# Substitutions in a minibinder against a Xaviernesmea DUF3168 protein

A leucine projecting from a loop marks the site studied here on a DUF3168 domain-containing protein from Xaviernesmea. Beside it lie a methionine, a hydrophobic patch on the neighbouring strands, and backbone groups available for hydrogen bonding. The starting design is a helical minibinder of 69 residues.

Target sequence: MSAAGPLQAALVAYLSADAPLTALIGAHGICDRLVPATTPRPYLRILDIDSRDISGDLMPLWEHGLRLLVVGPEGGHRVVETVAARLRLLLDNAALTLNGHHLASLACQSCRIRRDETLKGHVAELTLRAVTEPA

Starting binder sequence: DLFDYEGTGDLREFGEWALERAKIIAYRDPELKEEFVEKVESYLDENGFRKGKWRDELIEKVREILESA

The two are predicted to dock like this:
């Protein structure tokens, strides 16, 4: 079975436990895909997790691409940079505990900060790569 | 270079490369067997890939190929 659900749950738990991060985005600052318009900024949104089987002829192994979005207020370029920097520090090579799976690796691949005209604010998009295997 | 892996960091691609490289070393440069295993493990460590079932099997298969004469 795919590790995408356990991976997302572990990611949320890990990030929610970080006091410096929750001081920046609030205790409820990690959002799923449904974000009310009144949500205080900055907040963090998990955009998607794409998974593929990379086992080849060996034991089961899965690769996951994750996209995270930090959404800041209008003129909030600096606060978005601060949240993004904390996320990169927390997530690169992080050891997450996954229910029923082993996290073989986690790496932050990219971070791009831009102004988003639809959201009317600065955003940081982080791309992560995770590799998992069944426990 | 015998130990030079220049792939994109795709772990499946690295695994395939390591298995094929082991075949070459086993036939051409068998004195380099242990050094090659050490290089494979170093690459995995340096790229943050933790020990696990897949990694153990890769190393076991590399060793099996290297010892096949």
């Amino acid at each position: 079975m795919s590790a995408a659900g356990p991976l997302q749950a572990a990611l949320v738990a890990y990030l929610s436990a970080d006091a410096p991060l929750t001081a920046l985005i609030g205790a409820h600052g990690i959002c799923d895909r449904l974000v009310p318009a009144t949500t205080p900024r900055p907040y963090l949104r998990i955009l998607d997790i794409d998974s593929r089987d990379i086992s080849g002829d060996l034991m089961p192994l899965w690769e996951h691409g994750l996209r995270l979005l930090v959404v800041g207020p209008e003129g909030g370029h600096r606060v978005v940079e601060t949240v993004a920097a904390r996320l990169r520090l927390l997530l690169d090579n992080a050891a997450l505990t996954l229910n029923g799976h082993h996290l073989a690796s986690l790496a932050c691949q990219s971070c791009r900060i831009r102004r988003d005209e639809t959201l009317k604010g600065h955003v940081a998009e982080l791309t992560l790569r995770a590799v998992t295997e069944p426990a | 270079d015998l130990f030079d892996y220049e792939g994109t960091g795709d772990l499946r691609e690295f695994g395939e490369w390591a298995l094929e490289r082991a075949k070459i070393i086993a036939y051409r440069d068998p004195e380099l067997k242990e050094e090659f295993v050490e290089k494979v493990e170093s690459y995995l460590d340096e790229n943050g890939f933790r020990k696990g079932k897949w990694r153990d099997e890769l190393i076991e298969k590399v060793r099996e190929i290297l010892e096949s004469a």

All structures and binding outcomes described here come from computation and would have to be checked by experiment. Each trial is compared with the reference, meaning the best design up to that point.

## The binder loop between helices 2 and 3 and its flanks

Trial 1, K51L+K53I+E57S, is predicted to bind far more weakly than the starting design, which remains the reference. There, the backbones of binder Lys51 and Lys53 hydrogen-bond to target His102 and Glu133, respectively, and Lys53 also bonds to the backbone of target Ala135. Binder Lys53 and Glu57 both rest against target Met59. The variant cannot be placed reliably on the target, and no single substitution can be blamed.

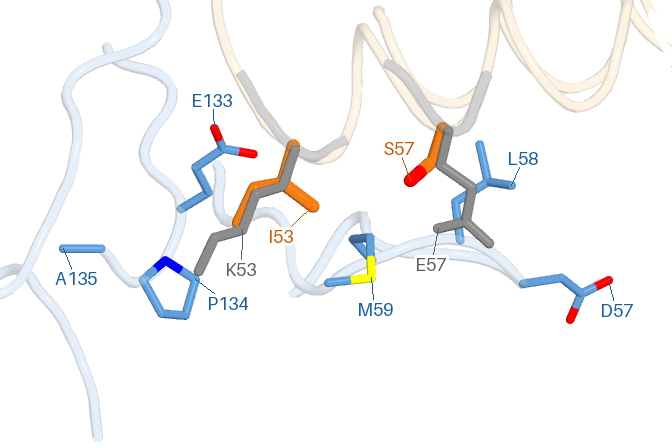
K53I and E57S laid onto the earlier pose near target Leu58, Met59 and Glu133, with old side chains in gray, new ones in orange and target residues in blue. Each close-up shows one of several predicted models, with close polar atoms joined by dashes; a bond that most other predictions lack is treated as absent in the text.

In trial 2, K51T+G52Y is also expected to give a much weaker binder and is discarded. Binder Gly52 only grazes target His102 and Glu133, next to the backbone bond from Lys51. Glycine allows turns that other residues adopt poorly, so tyrosine may distort this loop, although the variant has no dependable model and the two substitutions are not separated.

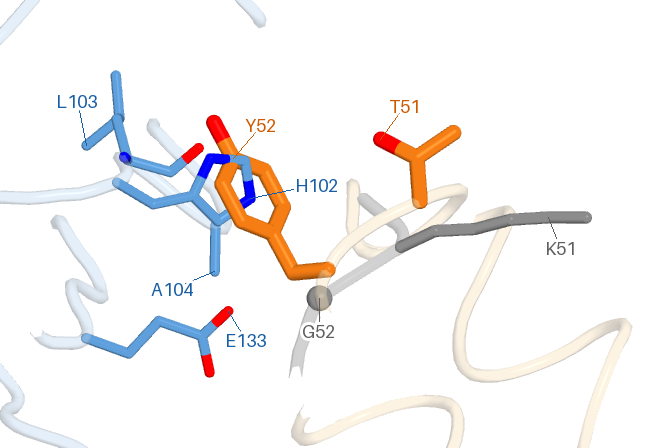
G52Y and K51T laid onto the earlier pose beside target His102, Leu103, Ala104 and Glu133.

Trial 3, N47R, is predicted to improve binding, and the variant becomes the reference. Neither asparagine nor arginine at this helix 2 position holds a steady contact with the target. Elsewhere, binder Leu11 gains packing against target Val131, so the benefit may come indirectly from a small change in how the binder sits.

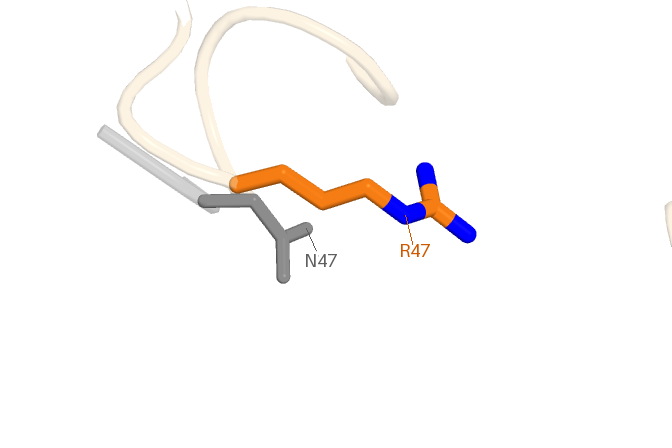
N47R on the binder, with no target residue near enough to be drawn.

Trial 4 introduces L11Q+R50L, which is predicted to impair binding severely and is not kept. In the reference, binder Leu11 lies on target Ile54 and Val131, while binder Arg50 hydrogen-bonds to the backbone of target Asn93, Ala94 and Ala104. No reliable pose emerges. Either substitution could be responsible, since one puts a polar amide on a hydrophobic patch and the other removes side-chain hydrogen-bond donors.

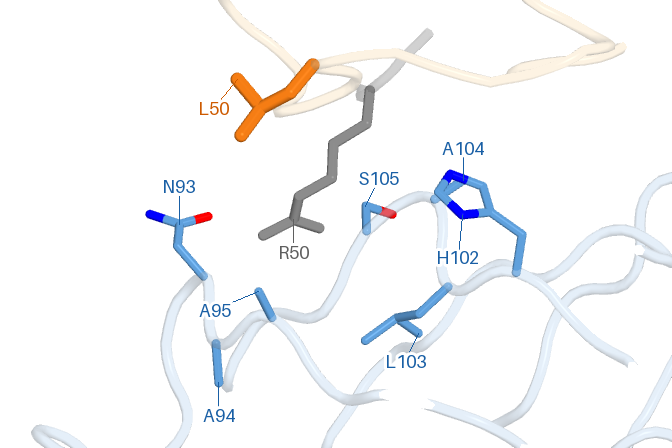
R50L beside target Asn93, Ala94, Ala95 and Ala104.

With F49Y+K61E, trial 5 is expected to be a far weaker binder, and the reference stands. Binder Phe49 sits against target Leu61, Ala104 and Val131, and binder Lys61 lies along target Leu58. Tyrosine may bury a hydroxyl among nonpolar groups, and glutamate reverses the charge at position 61. The variant's placement is too uncertain to distinguish these explanations.

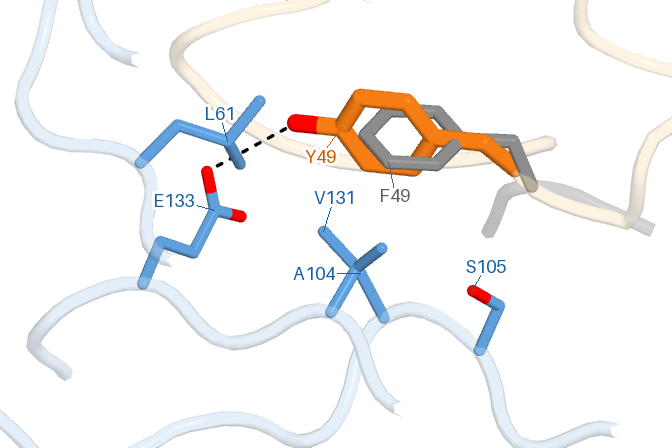
F49Y among target Leu61, Ala104 and Val131.

Trial 6, E34D+F49L, is predicted to bind much more tightly, and both substitutions are carried forward. Binder Leu49 keeps the packing on target Ala104 and Val131 but gives up target Leu61, which binder Leu11 now reaches. Binder Arg50 adds a hydrogen bond to the backbone of target Leu103, although binder Asp10 comes near the like charge of target Glu63. A smaller hydrophobic side chain at position 49 plausibly lets its neighbours settle closer. Position 34 has no steady contact before or after, but a contribution from E34D cannot be excluded.

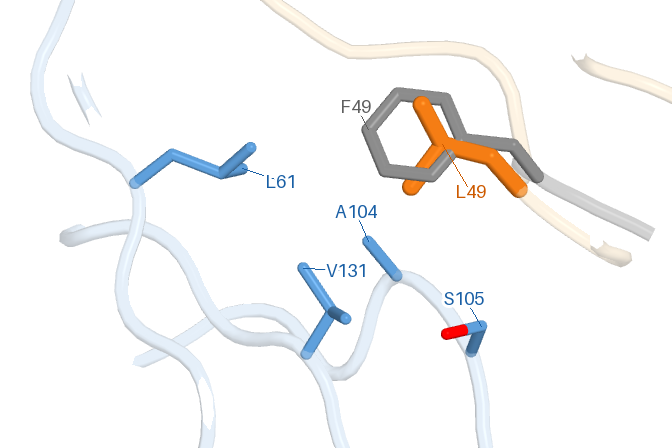
F49L with target Leu61, Ala104, Ser105 and Val131.

In trial 7, E57N leaves predicted binding about the same and is not adopted. Like glutamate, asparagine at this helix 3 position rests on target Leu58 and Met59 and hydrogen-bonds to the Met59 backbone, which suggests that the negative charge is unnecessary. Binder Lys53 gains a bond to the backbone of target Ala135 without evident benefit.

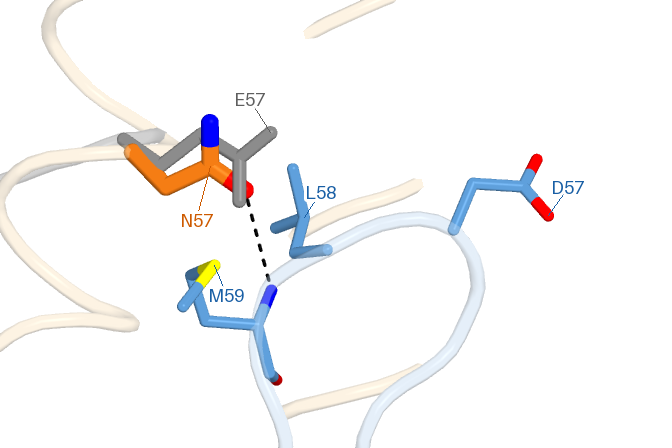
E57N next to target Asp57, Leu58 and Met59.

Trial 8, K51P+K53P, is expected to bind about as well as the reference, which is retained. Binder Pro51 loses the backbone bond to target His102, and Pro53 loses the one to target Glu133 while still touching Met59. These bonds and both lysine charges therefore appear dispensable in this setting, perhaps because proline compensates by stiffening the loop and the start of helix 3.

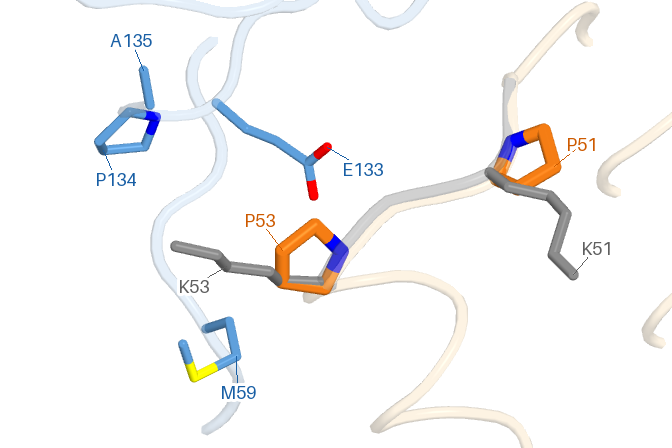
K53P and K51P, shown with target Met59, Glu133, Pro134 and Ala135.

## Helix 1, helix 3 and the loop beside them

Trial 9, R12A, is predicted to impair binding greatly, so the arginine stays. Binder Arg12, in helix 1, stretches across target Ile54 and Gly56, whereas alanine reaches only Ile54. Binder Asp10 also loses its proximity to target Glu63, which should if anything help. The likelier cause is thus the reduced coverage of the target loop.

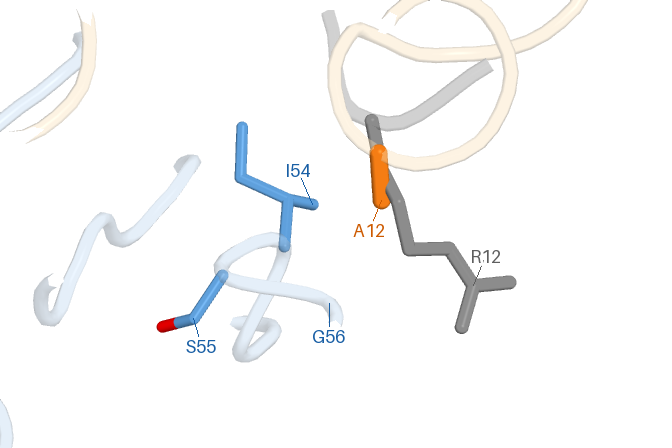
R12A beside target Ile54, Ser55 and Gly56.

The R50K+K61A variant of trial 10 is expected to be a much weaker binder and is set aside. In the reference, binder Arg50 bonds to the backbone of target Asn93, Ala94 and Leu103 and to the Asn93 side chain. Lysine keeps the charge but probably cannot reproduce a network built on arginine's broad, flat guanidinium group. Alanine at binder position 61 also offers less surface to target Leu58, and the variant has no trustworthy pose, so the cause remains open.

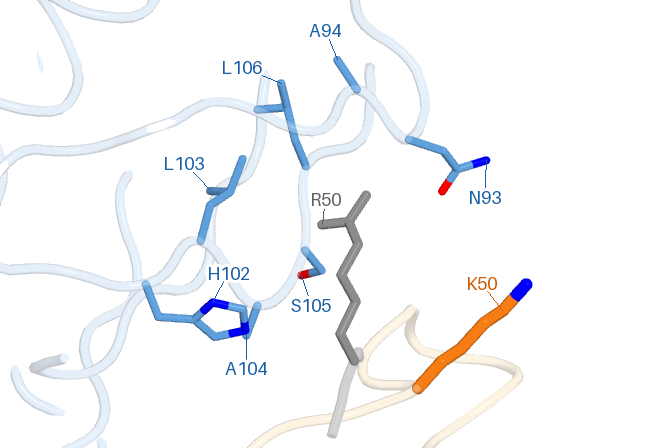
R50K near target Asn93, Ala94, Leu103 and Ala104.

Trial 11 combines R12S+K61N and is predicted to bind far more weakly, leaving the reference in place. Binder Ser12 keeps target Ile54 but loses Gly56, as alanine does, and binder Asn61 only skims target Leu58. Binder Leu49 also loses target Val131, and Arg50 its bond to the target Asn93 backbone. Given trial 9, shortening residue 12 could suffice, though K61N may add to the loss.

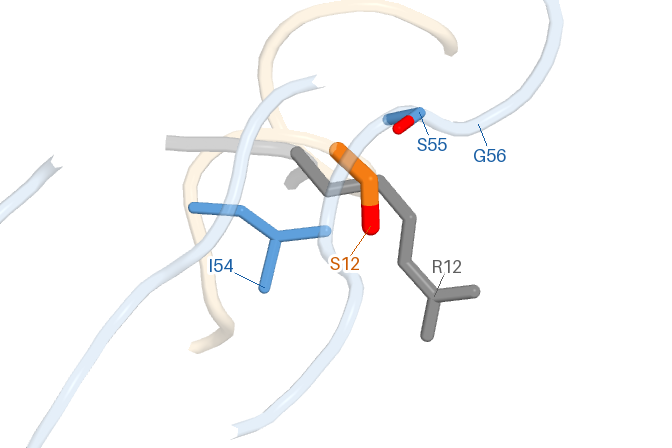
R12S with target Ile54, Ser55 and Gly56.

In trial 12, W54L+K61V is predicted to impair binding sharply and is dropped. Binder Trp54 nestles against target Ser55, Leu58, Met59 and Leu61 and hydrogen-bonds to the Ser55 backbone. Leucine has neither the broad ring nor its NH donor, which plausibly explains why no convincing complex is modelled. Valine at binder position 61 may also fit target Leu58 less well than lysine does.

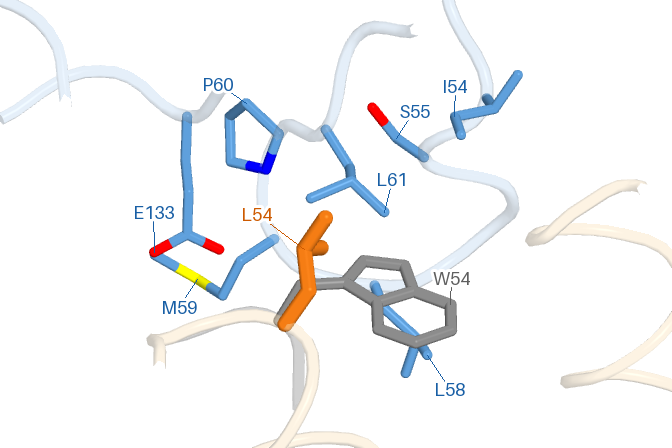
W54L laid onto the earlier pose among target Ser55, Leu58, Met59 and Leu61.

Trial 13, R47H+G52A, is expected to yield a far weaker binder and is not carried forward. Both positions have only marginal target contact before and after. The losses occur elsewhere: binder Leu11 leaves target Leu61 and Val131, and binder Leu49 leaves target Ala104, although binder Lys53 gains packing on target Glu133. One or both substitutions may reshape the loop and unseat these leucines.

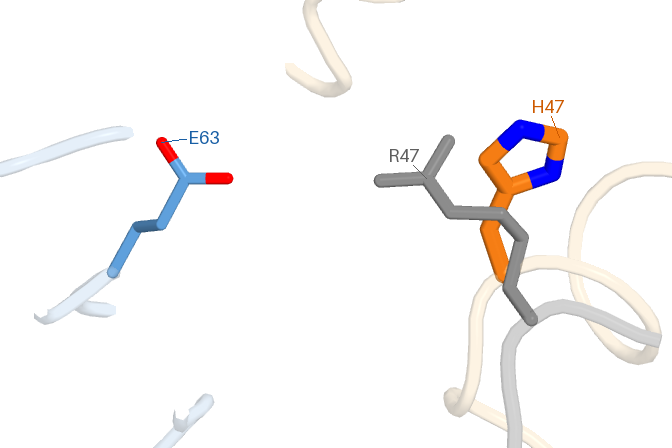
R47H near target Glu63.

## The amino-terminal region and the contacts with the target loops

Trial 14, D1S+F3L+E57N, is predicted to bind more tightly and becomes the reference. Binder residues 1 and 3 make no lasting target contact in either form, and Asn57 repeats the contacts of glutamate with target Leu58 and Met59. Because E57N alone is neutral in trial 7, the gain probably involves the amino-terminal substitutions, alone or together with it. The contacts do not reveal how.

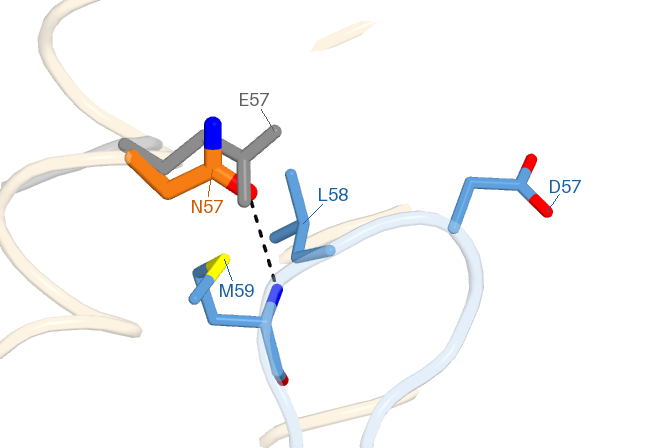
E57N alongside target Asp57, Leu58 and Met59.

L11A, in trial 15, is predicted to impair binding severely, and leucine is retained. Binder Leu11 bridges target Ile54, Leu61 and Val131, and with alanine no reliable bound arrangement is found. A methyl group is presumably too small to cover this hydrophobic patch. As the only substitution, it ties the loss directly to position 11.

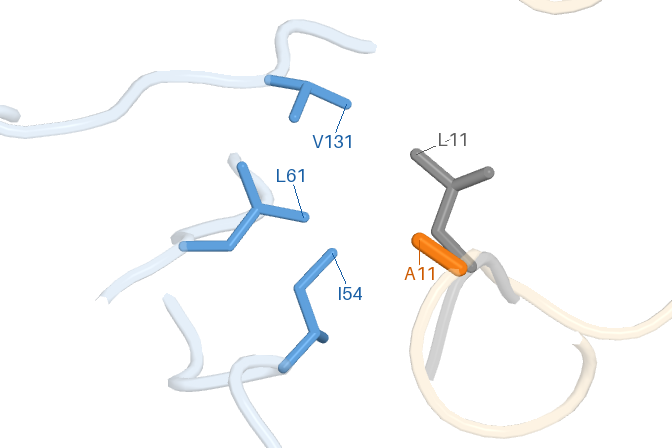
L11A facing target Ile54, Leu61 and Val131.

Trial 16, R50G+K51Y+K61E, is expected to be a much weaker binder and is rejected. Glycine removes the binder Arg50 side chain that bonds around target Asn93, tyrosine adds bulk near target His102, and glutamate replaces the lysine on target Leu58, close to the acidic Asp57. Any of these could contribute, and the variant has no well-defined pose to inspect.

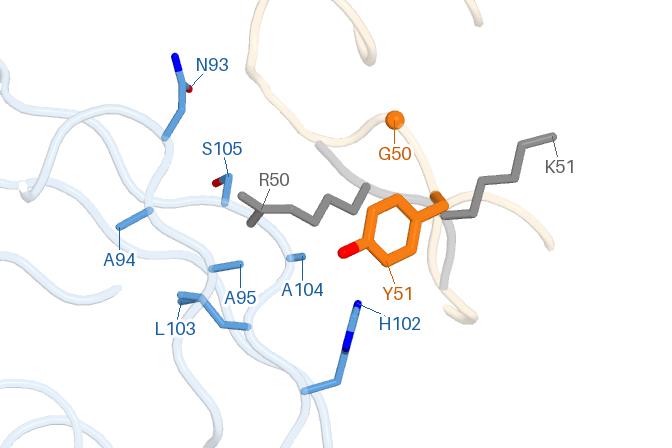
R50G and K51Y near target Asn93, Ala94, His102 and Ala104.

In trial 17, L58Y+K61D is predicted to bind far more weakly, so the reference is unchanged. Binder Leu58 and Lys61 both press on the target's own Leu58. Tyrosine may crowd that residue, while aspartate offers little nonpolar surface and could repel target Asp57. Both readings are tentative because the variant cannot be positioned with confidence.

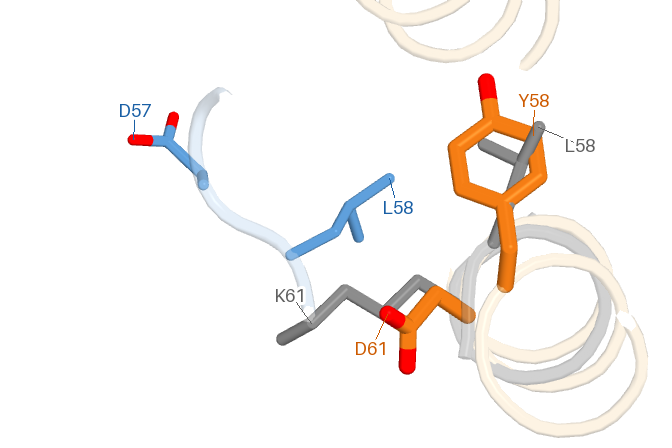
K61D and L58Y laid onto the earlier pose beside target Asp57 and Leu58.

Trial 18, K61R, makes no appreciable difference to predicted binding, and lysine stays. Binder Arg61 preserves the packing on target Leu58 and adds a hydrogen bond to the backbone of target Asp57, while binder Asp10 loses its packing against target Arg52. Either long, positively charged side chain appears to suit this position.

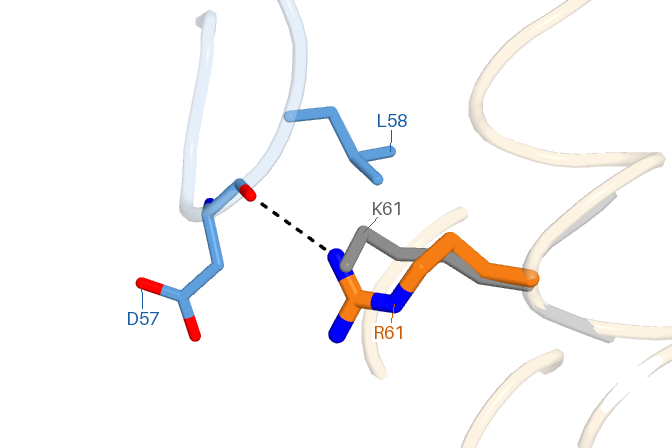
K61R next to target Asp57 and Leu58.

With R50L alone, trial 19 is expected to be a far weaker binder and is not kept. Binder Leu50 holds no steady target contact, so the hydrogen bonds to target Asn93, Ala94, Leu103 and Ala104 disappear. Binder Leu49 also loses target Val131, and binder Lys51 its bond to target His102. Arg50 thus seems to hold the surrounding loop against the target.

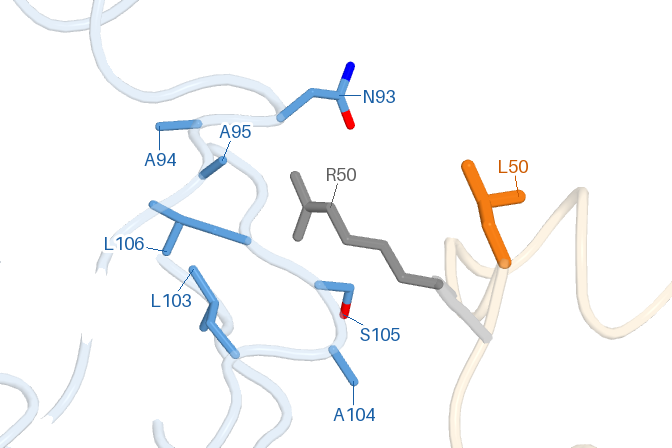
R50L with target Asn93, Ala94, Ala95, Leu103 and Ala104.

## The complete interface

The best design is that of trial 14. It carries D1S+F3L+E34D+N47R+F49L+E57N, has a confidently modelled interface, and is predicted to bind much more tightly than the starting design.

Final binder sequence: SLLDYEGTGDLREFGEWALERAKIIAYRDPELKDEFVEKVESYLDERGLRKGKWRDNLIEKVREILESA

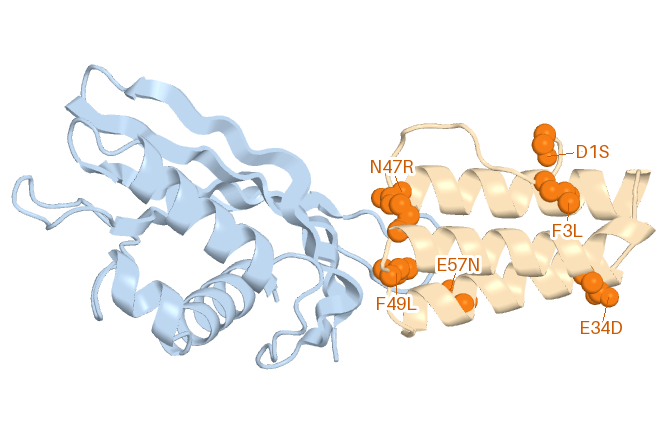
The whole final complex, with the target in pale blue, the binder in pale orange and side chains that differ from the start as orange spheres.

The predictions favor a binder that covers the target's hydrophobic patch and hydrogen-bonds to the backbone beside it. Single substitutions give the clearest support for three binder residues: Arg50 for the backbone around target Asn93, Ala94 and Leu103; Leu11 for target Ile54, Leu61 and Val131; and the long Arg12 across target Ile54 and Gly56. At binder position 49, facing target Ala104 and Val131, leucine appears preferable to an aromatic ring, although that evidence comes from paired substitutions.

Around target Leu58 and Met59, the favored designs keep binder Trp54, Leu58 and a lysine or arginine at position 61, though the losses at these positions all come from combined substitutions. Binder Asp10 forms a salt bridge with target Arg52, whose importance is untested. Binder position 57 accepts glutamate or asparagine, and positions 51 and 53 tolerate prolines together. Positions with little direct contact, such as 47 and the amino terminus, can also improve predicted binding.

The predictions disfavor small side chains at binder positions 11 and 12 and the replacement of Arg50. With less certainty, they also argue against replacing Gly52, shrinking Trp54, or placing a short or acidic residue at position 61.